Client: The target is the bacterial tRNA threonylcarbamoyladenosine biosynthesis protein TsaE: MSEEFRLISTSPEQTREAGRLLGGLLQGPVLIFLIGEMGGGKTCFTQGIGAGISGAAEICLTSPSYTLMNFYPGRLDLYHFDLFRLHGEEDLEDIGFSEYLEEEGVVVVEWADRIDCSRRDGLLVRFDYQSETRRLLVFSASGEAGEKLLRRFCRELTAKGKSLPDLLPTRLYQEEDDTV

The starting nanobody is: QVQLVESGGGLVQAGGSLRLSCAASGRTYAIQSMGWFRQAPGKEREFVAAILIKSGTTYYADSVKGRFTISRDNAKNTVYLQMNSLKPEDTAVYYCAAGTIISRDYDDPNNYAYWGQGTQVTVSS

Co-folded model of the target and the binder:
């Protein structure tokens, strides 16, 4: 059964810190698919992932909304795709997108709902608006490695949530099967 | 950083051929795309050709399609531009460019972070 973990973020800084925690847990290649409306926090979360991978306080990472992919070498190589302006699957074939998904690195795909990612193992994060400043982040995983990573992320975030007052897990979502 | 050094320019008769080379050195690991641009006297820099390093996919300006071929040797970190059926209007300084991004706007010079100093190609009639 797929497990879901839900998180309320009340600021871009909280979204970035959630990404930092996840990035710090990464030990090898992973696919991370991000879906949701513009301004929902996808790029902030990706900035966090990059910072967590490197151990730096911040990483200079901007939305590649006018590009298809930005590359950030490091402890784990980070391939940051933004499919917002994707015209069709020919664009993906032309750049060798499937080869990047098989690379030994971290692949983060913003606007992943523009492609069929259902056959790929990894993490899926859906970003939904709650209010002007609040976002609902819904995490799910596919595959054994993805599920293991998600469970560890949940455990670490829940444990650190008491020492990170800006991150507010919702108790209704914590009673789902992803934490028990 | 990345450094790019072009070579192979020169003087050639119309209808002739030249092969340009662009050798990349430094942090070449980060390069995702390479291309060629050219600038004739009194004109703006224009796109000629580009290649994506991982996929090998190539792009060409309409004015050079069928006459020019871009290729690469990843082991030598070198990109080539084979220019056939040269015309006087191909006369320009040819610049090698490299970028760490992939964009559908492969012909936009702003998508390339590194540039060579250029090599002169002169095609006489």
């Amino acid at each position: 059964m797929s497990e879901e973990f839900r998180l309320i973020s009340t600021s871009p800084e909280q979204t970035r810190e959630a990404g930092r925690l996840l990035g710090g847990l990464l030990q090898g290649p992973v696919l991370i698919f991000l879906i949701g409306e513009m301004g929902g926090g996808k790029t902030c979360f990706t900035q966090g992932i990059g910072a967590g991978i490197s151990g730096a306080a911040e990483i200079c990472l901007t939305s590649p909304s006018y590009t298809l992919m930005n590359f950030y070498p490091g402890r784990l190589d980070l391939y940051h795709f933004d499919l917002f302006r994707l015209h069709g699957e020919e664009d993906l074939e032309d750049i060798g997108f499937s080869e990047y998904l098989e690379e030994e690195g971290v692949v983060v795909v913003e606007w992943a709902d523009r492609i069929d990612c259902s056959r790929r193992d990894g993490l899926l994060v859906r970003f939904d608006y709650q209010s002007e400043t609040r976002r609902l982040l819904v995490f799910s995983a596919s595959g054994e490695a993805g599920e293991k990573l998600l469970r560890r992320f949940c455990r670490e975030l829940t444990a650190k949530g008491k020492s990170l007052p800006d991150l507010l897990p919702t108790r209704l979502y914590q009673e789902e099967d992803d934490t028990v | 950083q990345v450094q790019l050094v072009e070579s192979g320019g020169g003087l050639v008769q119309a209808g002739g051929s030249l092969r340009l080379s662009c050798a990349a050195s430094g942090r070449t690991y980060a390069i995702q795309s390479m291309g060629w641009f050219r600038q004739a006297p009194g004109k703006e820099r224009e796109f000629v050709a580009a290649i994506l390093i991982k996929s090998g996919t190539t792009y060409y300006a309409d004015s050079v399609k069928g006459r020019f071929t871009i290729s690469r040797d990843n082991a030598k970190n070198t990109v080539y531009l084979q220019m056939n059926s040269l015309k006087p209007e191909d006369t320009a300084v040819y610049y090698c460019a490299a970028g760490t991004i992939i964009s559908r706007d492969y012909d936009d010079p702003n998508n390339y972070a590194y540039w060579g100093q250029g090599t002169q190609v002169t095609v006489s009639s």

Where does it sit?

Consultant: All structures and binding outcomes here are computed predictions, not laboratory measurements. With each chain numbered sequentially, CDR1 lies against target Met69, Phe71 and Pro73, and CDR2 meets target Asp94, Ile95, Tyr100 and Glu103. CDR3 pairs with the target's backbone at Leu68 and Met69 and reaches its Arg85, His87 and Asp91. The best design so far serves as the template for each round.

Client: What happens with lysine 54 to leucine and threonine 57 to lysine?

Consultant: Predicted affinity falls. In the template, binder Lys54 forms a salt bridge with target Glu103, and binder Thr57 hydrogen-bonds to the backbone of target Asp94. The variant cannot be placed reliably, so its contacts are unknown. The template stays.

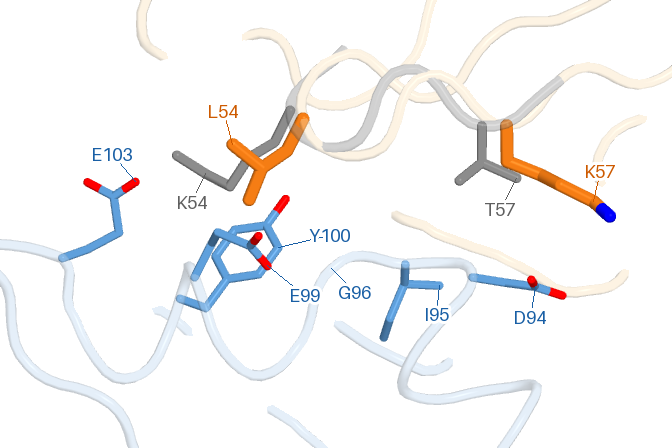
Lysine 54 to leucine and threonine 57 to lysine, old side chains gray and new ones orange, with target Asp94, Tyr100 and Glu103 in blue. Each close-up shows one of several predicted models, with close polar atoms joined by dashes; the description keeps to bonds found in a majority of the models.

Client: And lysine 54 to leucine with isoleucine 102 to valine and serine 103 to valine?

Consultant: The predicted effect is strongly negative. Binder Ile102 rests against target Met69, Ile95 and Tyr100, while binder Ser103 hydrogen-bonds to the backbone of target Tyr66. The valines shorten the first side chain and remove the second's hydroxyl. Either could matter, but no dependable pose emerges, and nothing is kept.

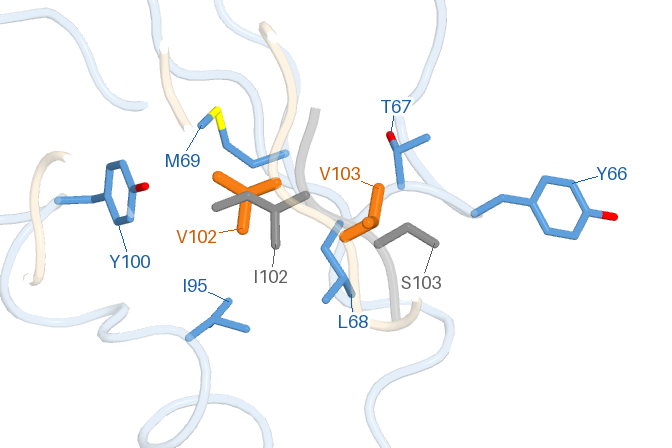
Isoleucine 102 to valine and serine 103 to valine, with target Tyr66, Met69, Ile95 and Tyr100.

Client: What about leucine 52 to tryptophan, isoleucine 101 to tyrosine and arginine 104 to proline?

Consultant: That design is less likely to bind, by the model. Binder Leu52 touches target Ile95, binder Ile101 meets target Thr67 and Asn70, and binder Arg104 pairs with target Asp91. Large rings may crowd the interface, or proline may distort CDR3, though the new placement is too uncertain to tell. The template holds.

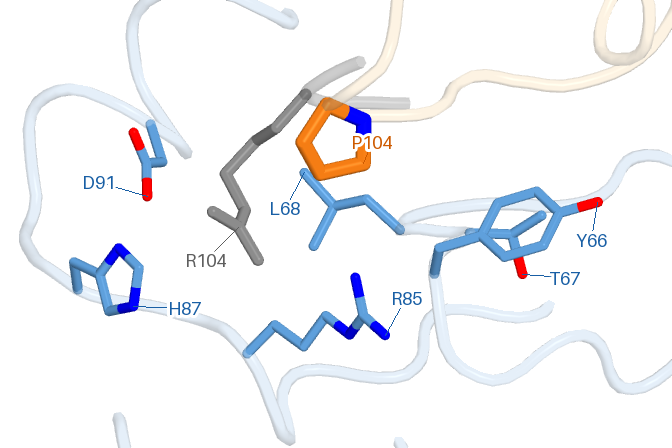
Arginine 104 to proline, with target Leu68, Arg85, His87 and Asp91.

Client: How do serine 55 to valine, isoleucine 102 to leucine and arginine 104 to lysine fare?

Consultant: Predicted affinity falls, so they are dropped. Binder Val55 touches target Gly96 and Glu99 but lacks serine's hydrogen bond to target Asp94. Binder Leu102 keeps the backbone pairing yet loses target Ile95. Binder Lys104 retains the salt bridge while letting go of target Arg85. Even conservative substitutions seem able to loosen the fit.

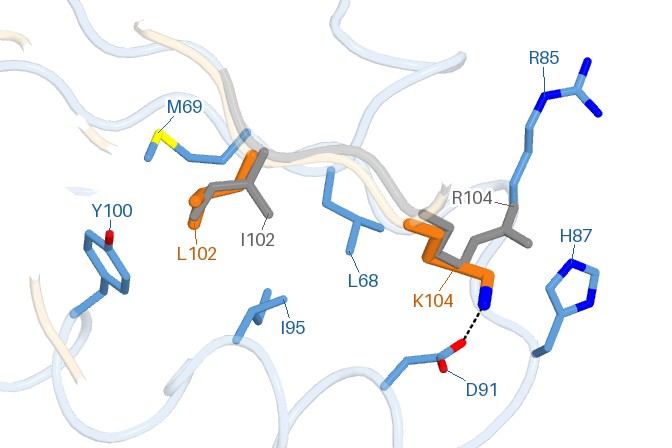
Isoleucine 102 to leucine and arginine 104 to lysine, with target Met69, Arg85, Asp91 and Ile95.

Client: And isoleucine 102 to lysine with serine 103 to proline?

Consultant: Predicted affinity falls sharply, and the template stays. There is no trustworthy pose, but lysine would bring charge into the hydrophobic patch of target Met69, Ile95 and Tyr100. Proline would remove serine's hydroxyl and constrain the binder's backbone just beside its pairing with the target strand.

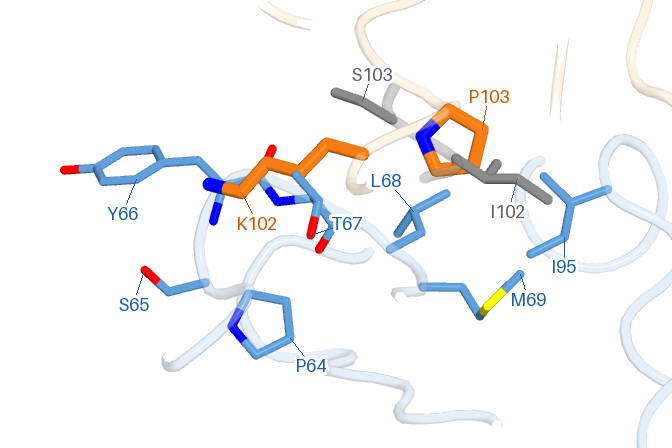
Isoleucine 102 to lysine and serine 103 to proline, overlaid on the template's pose, with target Tyr66, Leu68, Met69 and Ile95.

Client: What comes of tyrosine 29 to methionine and arginine 104 to histidine?

Consultant: The predicted effect is about neutral, and neither is adopted. Binder Met29 only grazes target Phe71, where tyrosine lies against both it and target Pro73. Binder His104 still meets target Leu68, His87 and the Arg85 backbone, without the salt bridge to target Asp91. That suggests the charge pair is dispensable.

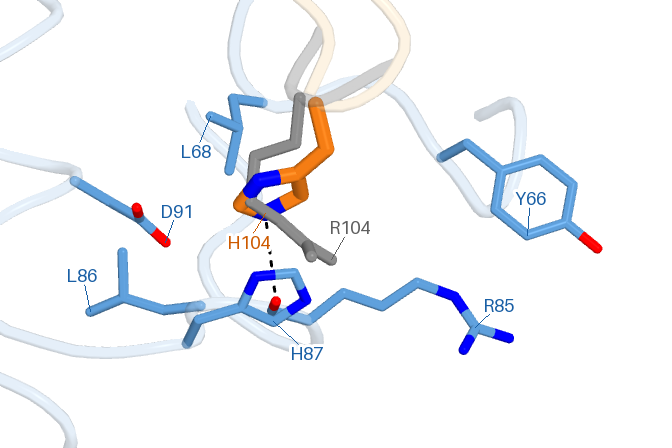
Arginine 104 to histidine, with target Leu68, Arg85, His87 and Asp91.

Client: What about arginine 27 to lysine, leucine 52 to aspartate and threonine 57 to tyrosine?

Consultant: By the model, this variant is far less likely to bind, and it is set aside. Binder Arg27 only brushes target Pro73 to begin with. Aspartate would replace a hydrophobic contact on target Ile95 with a negative charge near target Asp94, and tyrosine may not reproduce threonine's hydrogen bond there. Without a reliable pose, these remain inferences.

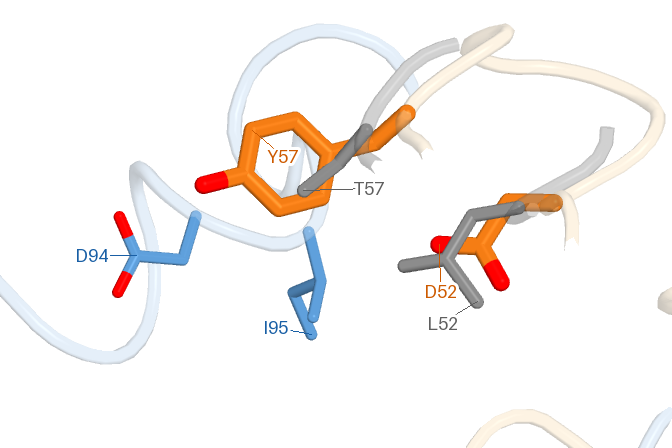
Threonine 57 to tyrosine and leucine 52 to aspartate, with target Asp94 and Ile95.

Client: And glutamine 32 to leucine with isoleucine 102 to methionine?

Consultant: The predicted effect is strongly negative, so the starting design remains the template. Binder Gln32 hydrogen-bonds to target Tyr100, which leucine's side chain cannot do. Flexible methionine may also fit against target Met69 and Ile95 less snugly than isoleucine. The variant's placement is unresolved, and the causes cannot be separated.

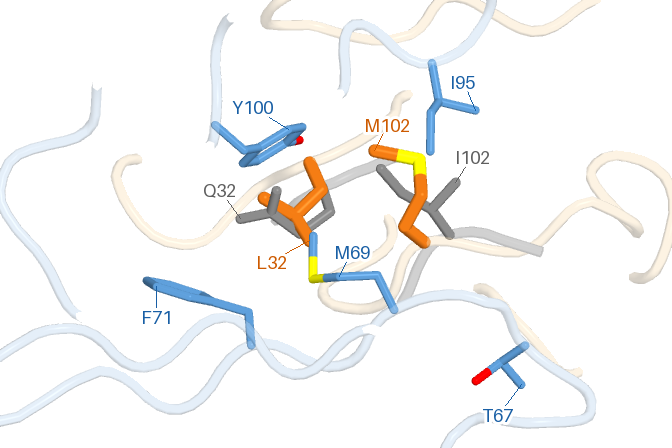
Isoleucine 102 to methionine and glutamine 32 to leucine, with target Met69, Phe71, Ile95 and Tyr100.

Client: How about alanine 30 to valine and arginine 104 to phenylalanine?

Consultant: Predicted affinity rises, and both enter the template. Binder Val30 keeps alanine's contact with target Phe71 and adds target Pro73. Binder Phe104 gives up arginine's salt bridge and hydrogen bond but still lies against target Leu68, Arg85, His87 and Asp91. Nonpolar packing appears to suit these spots, though neither substitution is tested alone.

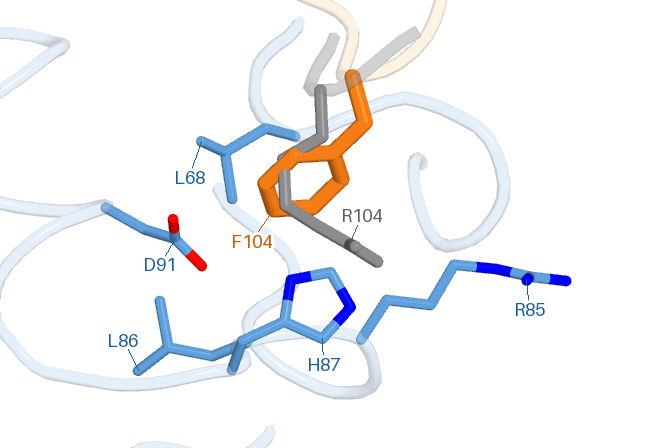
Arginine 104 to phenylalanine, with target Leu68, Arg85, His87 and Asp91.

Client: What happens with tyrosine 29 to arginine, leucine 52 to phenylalanine and isoleucine 101 to glycine?

Consultant: The predicted effect is strongly positive, and all three carry forward. Binder Arg29 trades packing on target Phe71 and Pro73 for a salt bridge with target Asp77. Binder Phe52 keeps the contact with target Ile95. Binder Gly101 sheds isoleucine's packing on target Thr67 and Asn70 and merely skims the strand. Losing that bulk may let CDR3 settle better, but the gain belongs to the set.

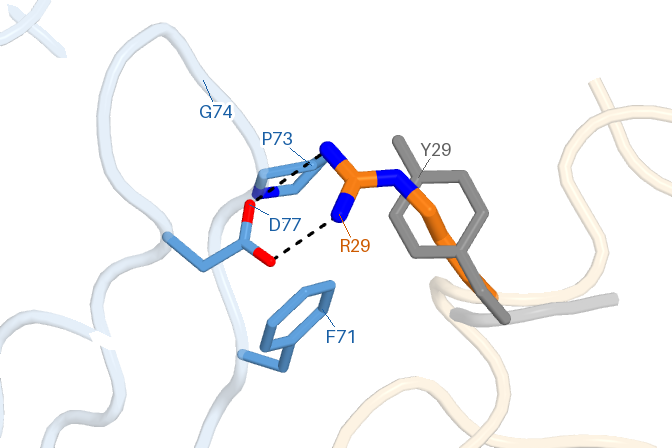
Tyrosine 29 to arginine, with target Phe71, Pro73 and Asp77.

Client: And arginine 29 to tyrosine, glycine 101 to phenylalanine and aspartate 105 to asparagine?

Consultant: Predicted affinity falls steeply, leaving the template unchanged. Binder Tyr29 and Asn105 touch target Pro73 and Tyr66, respectively, but the salt bridges to target Asp77 and Arg85 disappear. Binder Phe101 gains target Pro64, Thr67 and Asn70. Meanwhile target Phe71 loses its backbone hydrogen bond with binder Thr100 and its contact with binder Val30, as though the new ring pries the surfaces apart.

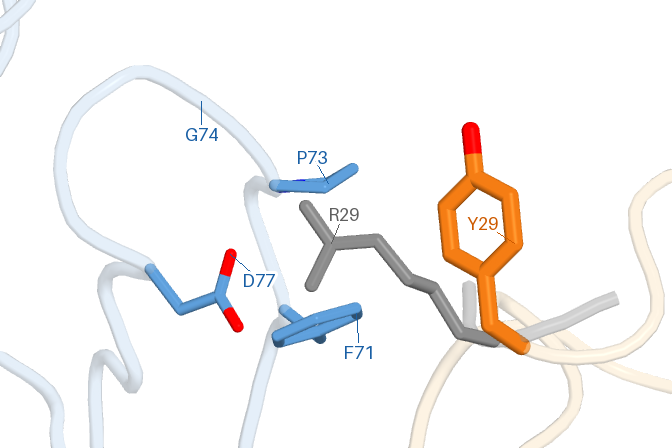
Arginine 29 to tyrosine, with target Phe71, Pro73 and Asp77.

Client: What about glutamine 32 to histidine, lysine 54 to methionine and aspartate 105 to methionine?

Consultant: This design is more likely to bind, by the model, and becomes the template. Binder His32 preserves the hydrogen bond to target Tyr100 and adds packing against that ring and target Tyr79. Binder Met54 covers target Glu99, Tyr100 and Glu103, where lysine by this round has no salt bridge. Binder Met105 exchanges a salt bridge with target Arg85 for contact with target Tyr66. Broader packing may explain the joint gain.

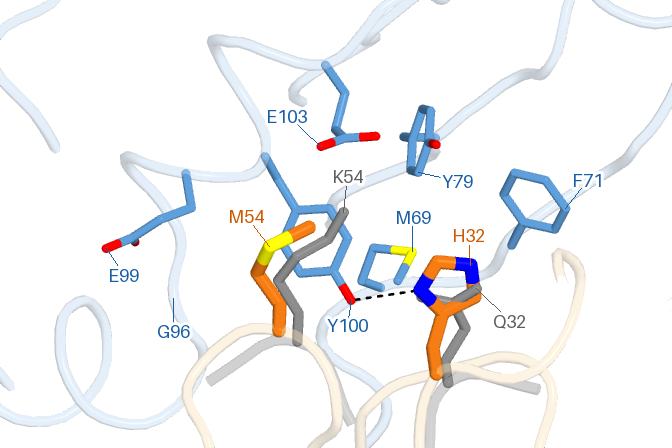
Glutamine 32 to histidine and lysine 54 to methionine, with target Tyr79, Glu99, Tyr100 and Glu103.

Client: How do methionine 34 to valine, serine 55 to alanine and proline 109 to glutamate fare?

Consultant: Predicted affinity is essentially unchanged, and so the template stays. Binder positions 34 and 109 have no lasting target contact before or after. Binder Ala55 loses the hydrogen bond to target Asp94 and only brushes that region, which suggests this bond is not essential.

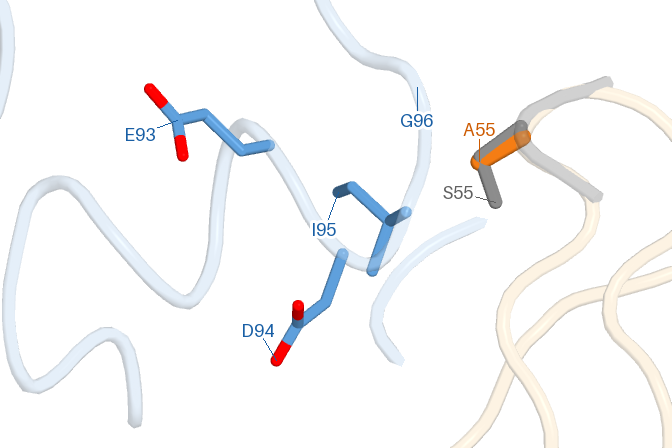
Serine 55 to alanine, with target Glu93, Asp94, Ile95 and Gly96.

Client: And methionine 54 to arginine, glycine 101 to phenylalanine and asparagine 111 to glutamine?

Consultant: The predicted effect is strongly negative, and none is kept. Binder Arg54 gains a salt bridge with target Glu103, while binder Gln111 loses a faint touch on target Thr67. Binder Phe101 again meets target Thr67 and Asn70, and again the backbone bond between binder Thr100 and target Phe71 vanishes. The repetition points to bulk at 101, without isolating it.

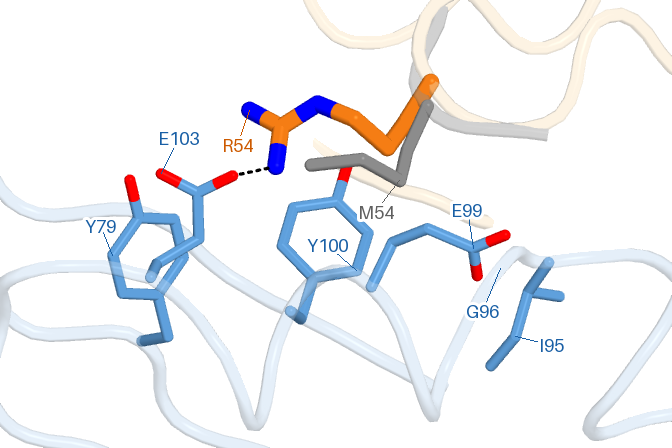
Methionine 54 to arginine, with target Glu99, Tyr100 and Glu103.

Client: What comes of arginine 27 to methionine, serine 33 to threonine and alanine 113 to valine?

Consultant: Predicted affinity rises, and all three join the template. Binder Met27 rests on target Pro73 just as arginine does, and the other positions make no persistent target contact in either form. The contacts do not explain this gain.

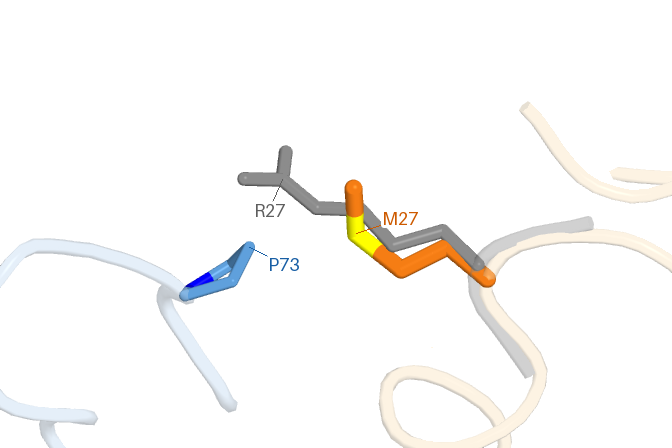
Arginine 27 to methionine, with target Pro73.

Client: What about arginine 29 to serine, phenylalanine 52 to leucine and glycine 101 to lysine?

Consultant: That variant is much less likely to bind, by the model, so the template stands. Binder Ser29 loses the salt bridge to target Asp77 and hardly reaches target Phe71, and binder Met27 comes off target Pro73. Binder Leu52 still touches target Ile95. Binder Lys101 puts a side chain back against target Thr67 and Asn70. The lost charge pair and restored bulk are both plausible causes.

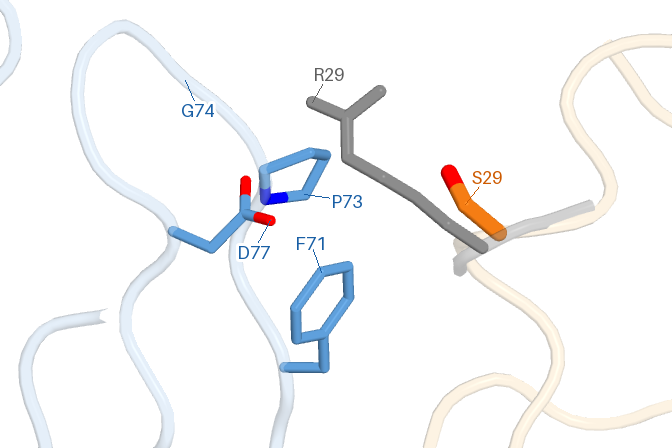
Arginine 29 to serine, with target Phe71, Pro73 and Asp77.

Client: Which design is best overall?

Consultant: The current template, which has a confidently modelled interface and is predicted to be far more likely to bind than the start: QVQLVESGGGLVQAGGSLRLSCAASGMTRVIHTMGWFRQAPGKEREFVAAIFIMSGTTYYADSVKGRFTISRDNAKNTVYLQMNSLKPEDTAVYYCAAGTGISFMYDDPNNYVYWGQGTQVTVSS

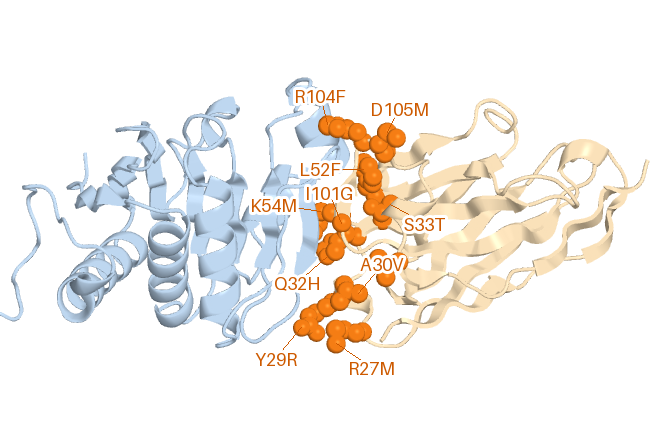
The whole final complex, with the target pale blue, the binder pale orange and side chains that differ from the start as orange spheres.

Client: So what does this target want from a binder?

Consultant: The predictions favor a CDR3 whose backbone pairs with target Tyr66, Leu68, Met69 and Phe71. That goes with glycine at binder position 101, isoleucine at 102 against target Met69, Ile95 and Tyr100, serine at 103, and phenylalanine at 104 against target Leu68 and His87.

In CDR1, they favor binder Arg29 opposite target Asp77, binder Val30 on target Phe71 and Pro73, and a residue such as histidine at 32 that can hydrogen-bond to target Tyr100. In CDR2, they favor hydrophobic side chains at 52 and 54, over target Ile95 and Tyr100, with binder Thr57 bonding to the backbone of target Asp94.

They disfavor bulk at binder position 101, replacements for Ile102, proline at 103 or 104, and negative charge at 52. An extra salt bridge does not guarantee a predicted gain. Because every substitution comes with others, each of these preferences is an inference.